The target is colicin E3.

Target sequence: MSGTPLSANAGGNHRYHVPPKTFPAFPGLTKAKPKTSVQGGGKLRNRWKDQAGNIFEWDSQHGALEMYNKRGIHLGEFNPETGEQTKPADGARRVEP

Starting minibinder sequence: MTAEQRFRREFKDPYVRESFQIQANLLRQNYAGLSAAEQQRLIERMLRNARRFYARERRRAAQ

This is the structural model for those sequences.
Amino acid sequence: MSGTPLSANAGGNHRYHVPPKTFPAFPGLTKAKPKTSVQGGGKLRNRWKDQAGNIFEWDSQHGALEMYNKRGIHLGEFNPETGEQTKPADGARRVEP
Amino acid sequence: MTAEQRFRREFKDPYVRESFQIQANLLRQNYAGLSAAEQQRLIERMLRNARRFYARERRRAAQ
């Protein structure tokens, strides 16, 4: 198992953040089927859920964990290691549950 | 008064309340091996972090 990002872009784009393997501040998440397209349309965001059906997605551009309720409404962006919030809830943002 | 009750008293936005409750539930459900006091300290830290974040957001929005 490697901790080194394999997709780092040497050409000057420094924005890719490898998805974490664990979420110390958000324990008990399980992998779920991805549904959300990234900008550009070619890939889907990694997704996890808790037991209540709340949705967590990795934002590889910002290196943060996006939280949505079970209905797909955005509740904020968080650091998965510390649990600190990095962006507020945006009730206009939705994902498919 | 519990940390959740203090949070709800301070933060009225339902999405802010919901995100805090989800985080608190995850800690309680998955750290049950910790004592109640330790779980409470973790939730208190979450409350302090939320207060700090939203204080910064209020200042930023006022600029």

Every statement about binding here rests on a computed assessment of the interface, and the structures too are predicted rather than measured.

## Variant 1

What do R56H and E57Y do to the starting binder, our first reference? The modelled interface holds about level. On helix 3, R56 only grazes target Q85, and H56 has no steady partner. Y57 rests against target P88 more fully than E57, without evident benefit.

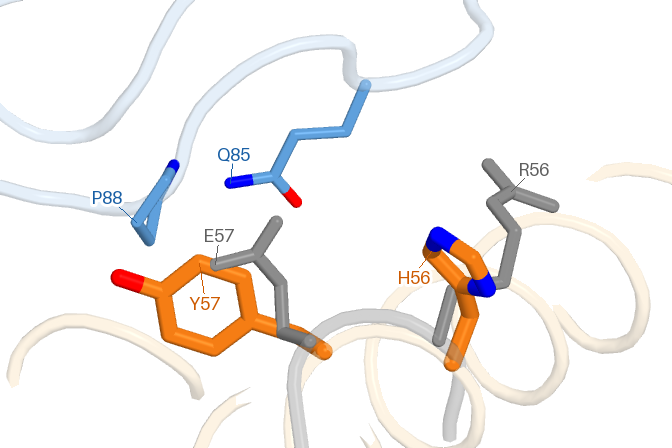
R56H and E57Y near target Q85 and P88, with old side chains gray, new ones orange and target residues blue. Only one of the repeated predictions is pictured each time, with dashes for its possible hydrogen bonds; the text goes by what most predictions agree on, which may be fewer bonds.

## Variant 2

How does helix 2 take the aromatic replacements I22Y and L27W? Predicted affinity falls steeply. Y22 keeps isoleucine's contact with target M67 but trades N54 for F56, while W27 loses leucine's contact with target P27. Binder Q23 and L26 also lose packing, suggesting that the added bulk unsettles the helix.

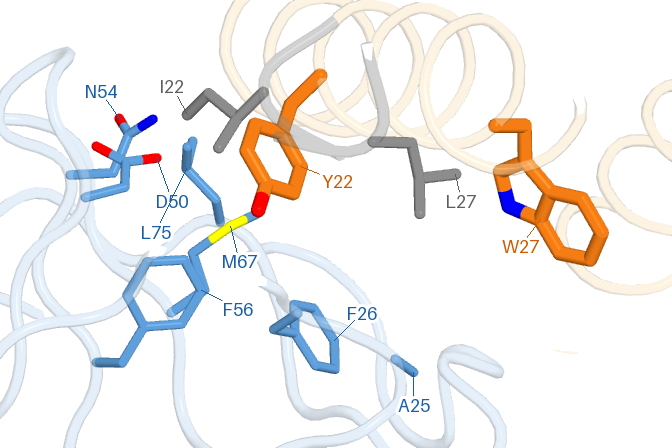
I22Y and L27W with target N54, F56 and M67.

## Variant 3

What follows from N30M and F53W? The calculation strongly disfavors them. Binder N30 hydrogen-bonds to the backbone of target P27; methionine cannot, and meets target A25 instead. On helix 3, F53 lies along target Q85 through P88, whereas the larger W53 misses Q85. The whole binder shifts.

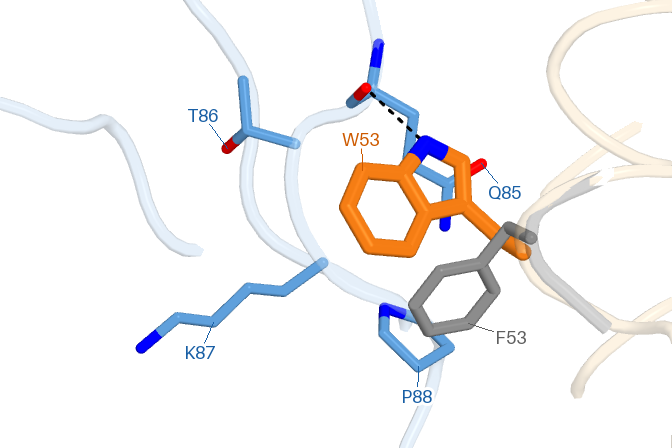
F53W beside target Q85 through P88, with the old binder laid onto the new pose.

## Variant 4

What about two tryptophans, E18W and Q23W? The modelled interface deteriorates sharply. In the reference, E18 hydrogen-bonds to target N69, and Q23 lies against target F26 and F78. The variant cannot be placed reliably, so its contacts offer no explanation.

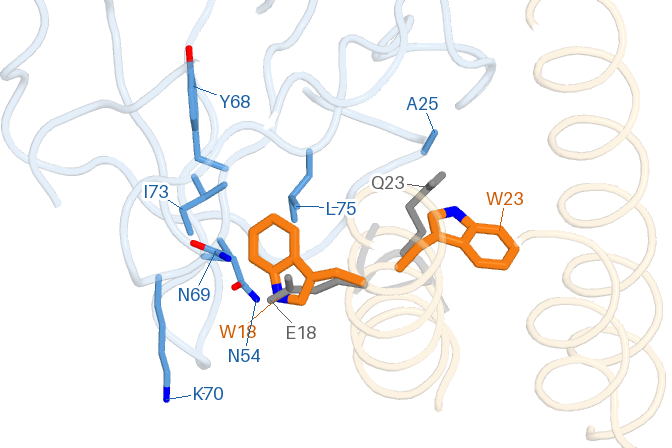
E18W and Q23W near target N54, N69 and L75, overlaid on the reference pose.

## Variant 5

How do Y15F and N30Y fare? Predicted affinity drops greatly. The first removes a hydroxyl from a ring touching target I73, L75, A89 and G91; the second puts a large ring where asparagine meets target P27. No trustworthy pose emerges to separate their effects.

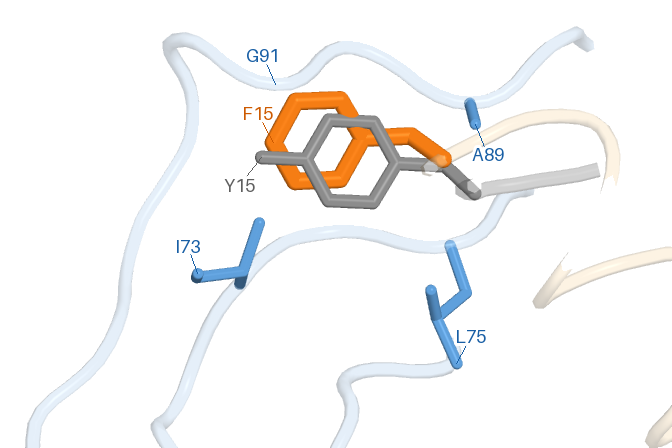
Y15F with target I73, L75, A89 and G91.

## Variant 6

Where do S19L and L27F lead? The pair is disfavored by the calculation. L19 presses against target M67 and F78, which serine only brushes, but binder Q23 loses target F26 and F78, perhaps through crowding. F27 also gives up target P27.

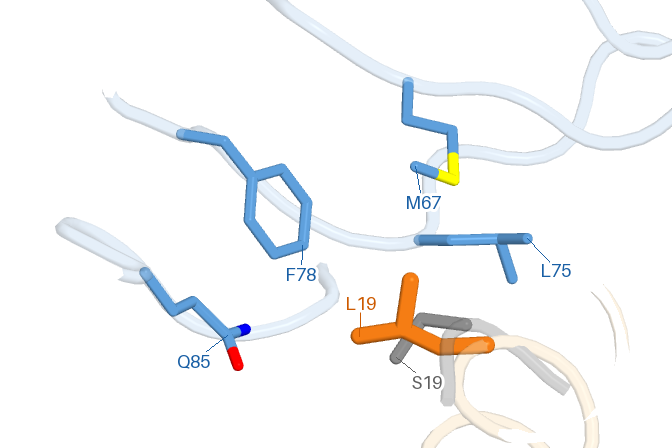
S19L with target M67, L75 and F78.

## Variant 7

What happens with S19M and F53L? The modelled interface deteriorates greatly. M19 reaches beyond serine to engage target L75, F78 and Q85, while L53 loses phenylalanine's contact with target P88. Helix 3 gains hydrogen bonds, but binder Q23, L26 and L27 shed packing that may matter more.

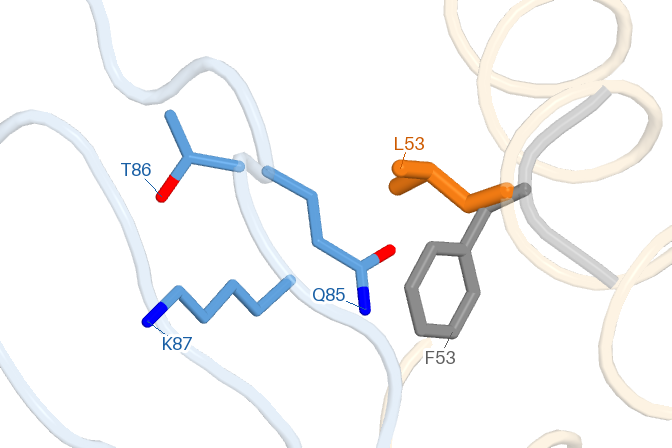
F53L beside target Q85, T86 and K87, with the old binder laid onto the new pose.

## Variant 8

And two phenylalanines, L27F and N49F? These are heavily disfavored by the calculation. Binder N49 skims target T82 and E84, whereas F49 settles against Q85. F27 again misses target P27, hinting that a ring fits poorly there, though it is never tested alone.

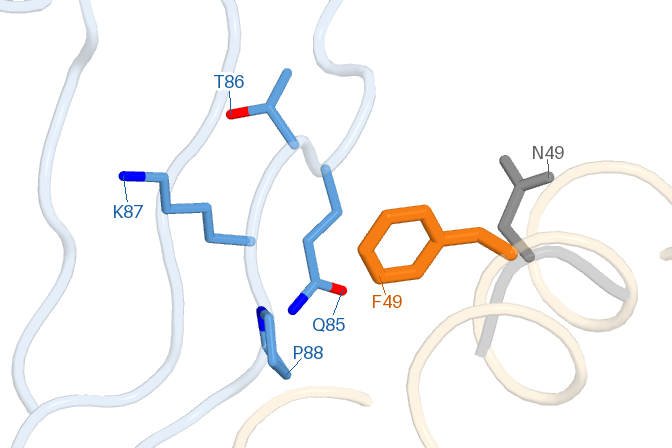
N49F near target Q85 through P88, with the old binder laid onto the new pose.

## Variant 9

What if E18V accompanies N30Y? Predicted affinity plunges. Valine cannot reproduce glutamate's hydrogen bond to target N69, and tyrosine may crowd the target loop around P27. Without a dependable pose, both explanations are inferences.

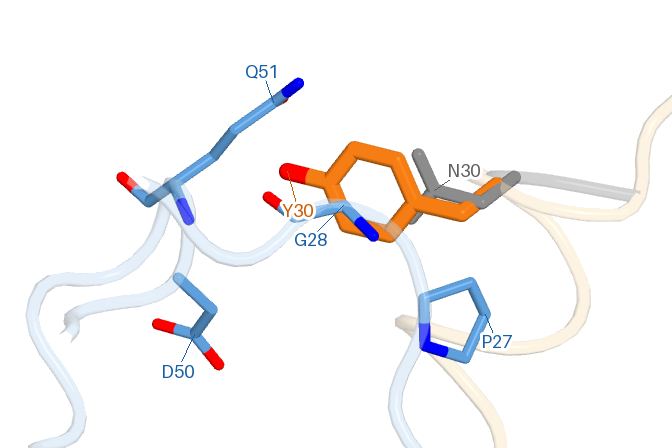
N30Y near target P27, G28 and D50, overlaid on the reference pose.

## Variant 10

How does the charge reversal E18R combine with N30Y? The calculation strongly disfavors the combination, and its placement is uncertain. Arginine donates hydrogen bonds where glutamate accepts them, which may not suit target N69, but N30Y could also account for the result.

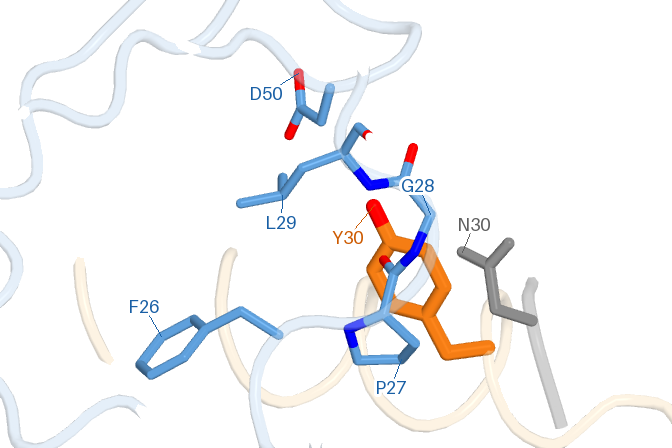
N30Y near target F26, P27 and L29, overlaid on the reference pose.

## Variant 11

What do the smaller side chains of E18V and N30S bring? The modelled interface deteriorates severely, leaving no reliable pose. Added bulk cannot be the cause here, which strengthens the suspicion that binder E18's bond to target N69 matters.

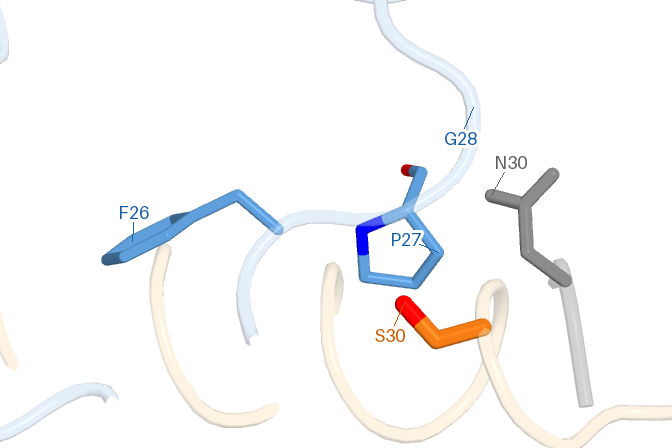
N30S near target F26, P27 and G28, overlaid on the reference pose.

## Variant 12

What comes of S19M and Q23V, one helical turn apart? Predicted affinity falls a long way. M19 engages target L75 and F78, but V23 loses glutamine's contacts with target F26 and F78 and merely grazes M67. The binder shifts; valine may be too short for this site.

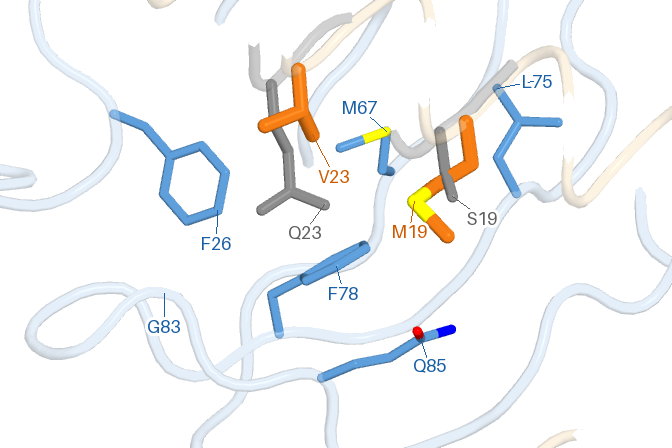
S19M and Q23V with target F26, M67, L75 and F78.

## Variant 13

Do Y15F and L27S change the picture? Predicted affinity stays about the same. F15 retains target I73, L75 and G91, suggesting that tyrosine's hydroxyl is dispensable. S27 lets go of target P27, so losing that contact probably does not by itself explain the results with rings at binder position 27.

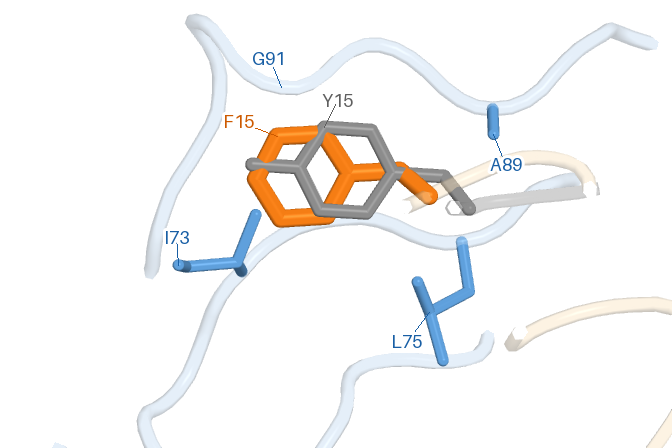
Y15F beside target I73, L75, A89 and G91.

## Variant 14

What is the effect of Y15L and Q29V? The modelled interface improves, and this variant becomes the reference. L15 keeps target L75 and A89 while releasing I73 and G91. Binder Q29 scarcely reaches target Q51, and V29 has no lasting contact. The contacts do not explain the gain, and neither replacement can claim it alone.

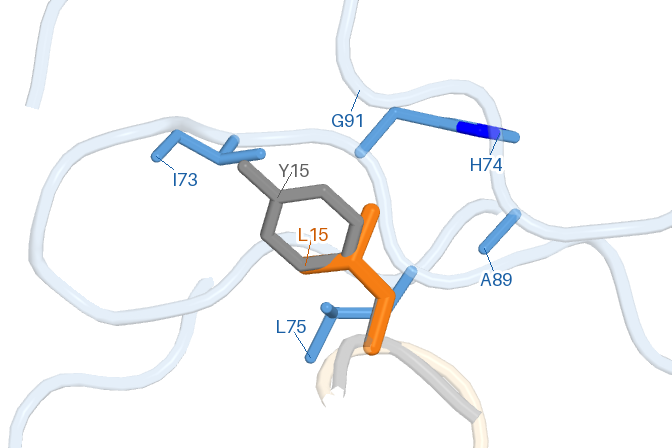
Y15L with target I73, L75, A89 and G91.

## Variant 15

How does this reference respond to E18Y and F53H? Predicted affinity falls sharply. The binder gives up the carboxylate facing target N69 and offers target Q85 through P88 a smaller, more polar ring. Either could hurt, but the pose is too uncertain to tell.

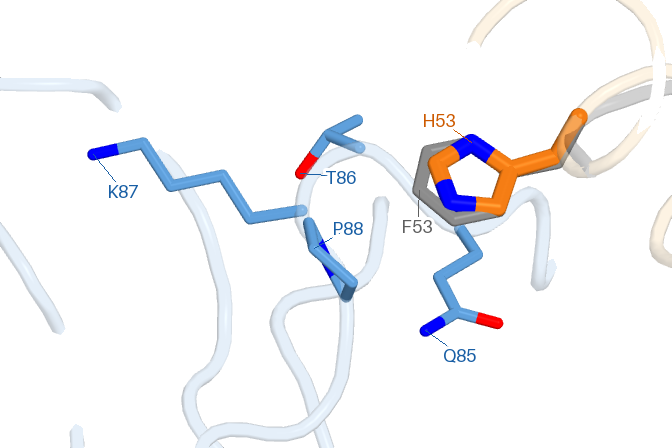
F53H near target Q85 through P88, overlaid on the reference pose.

## Variant 16

What about L26N with E57R? The calculation disfavors this variant. Binder L26 touches target F26, P27 and D50, while N26 keeps only P27. R57 meets target P88 just as glutamate does, so the likelier cause is a polar amide on a largely nonpolar patch.

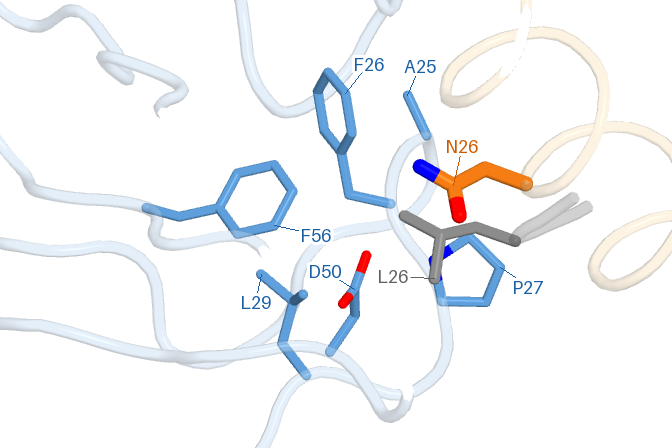
L26N with target F26, P27, L29, D50 and F56.

## Variant 17

Where do L27I and N30G take the design? Predicted affinity rises, and both are carried forward. I27 preserves leucine's contact with target P27, while G30 surrenders asparagine's hydrogen bond there. Binder Q23 gains a hydrogen bond to the backbone of target G83, and binder L26 exchanges target P27 for F56. Together the replacements may let helix 2 seat better.

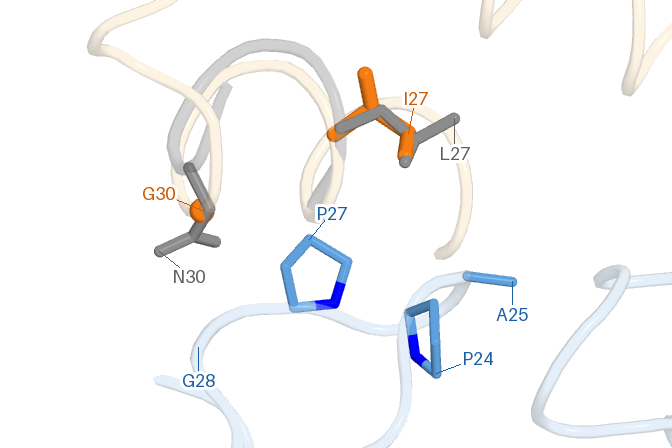
L27I and N30G with target P24, A25, P27 and G28.

## What the predictions favor

The best design carries Y15L, L27I, Q29V and N30G, and the calculation favors it by a wide margin over the start.

Final sequence: MTAEQRFRREFKDPLVRESFQIQANLIRVGYAGLSAAEQQRLIERMLRNARRFYARERRRAAQ

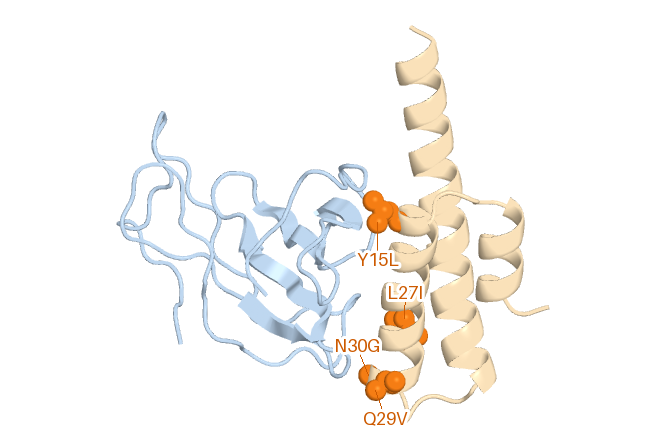
The final complex, with the target pale blue, the binder pale orange and side chains that differ from the start as orange spheres.

The predictions favor a helix 2 that covers the target's nonpolar surface with aliphatic side chains: binder L15 on target L75 and A89, binder I22 on target M67, binder L26 on target F26, L29 and F56, and binder I27 on target P27. Hydrogen bonds accompany this packing, from binder E18 to target N69, and from binder Q23 and Y31 to the target backbone at G83 and P24 respectively. On helix 3, phenylalanine is preferred at position 53, along target Q85 through P88, supported by binder Y54 bonding to target Q85.

Disfavored variants enlarge binder S19, put rings at binder positions 22, 27 or 30, make binder L26 polar, or replace binder E18, Q23 or F53. Because replacements always come in pairs, each warning is an inference. Overall, the predictions favor keeping those last three side chains, with small residues at binder positions 19 and 30 and medium-sized nonpolar ones at 15, 22, 26 and 27.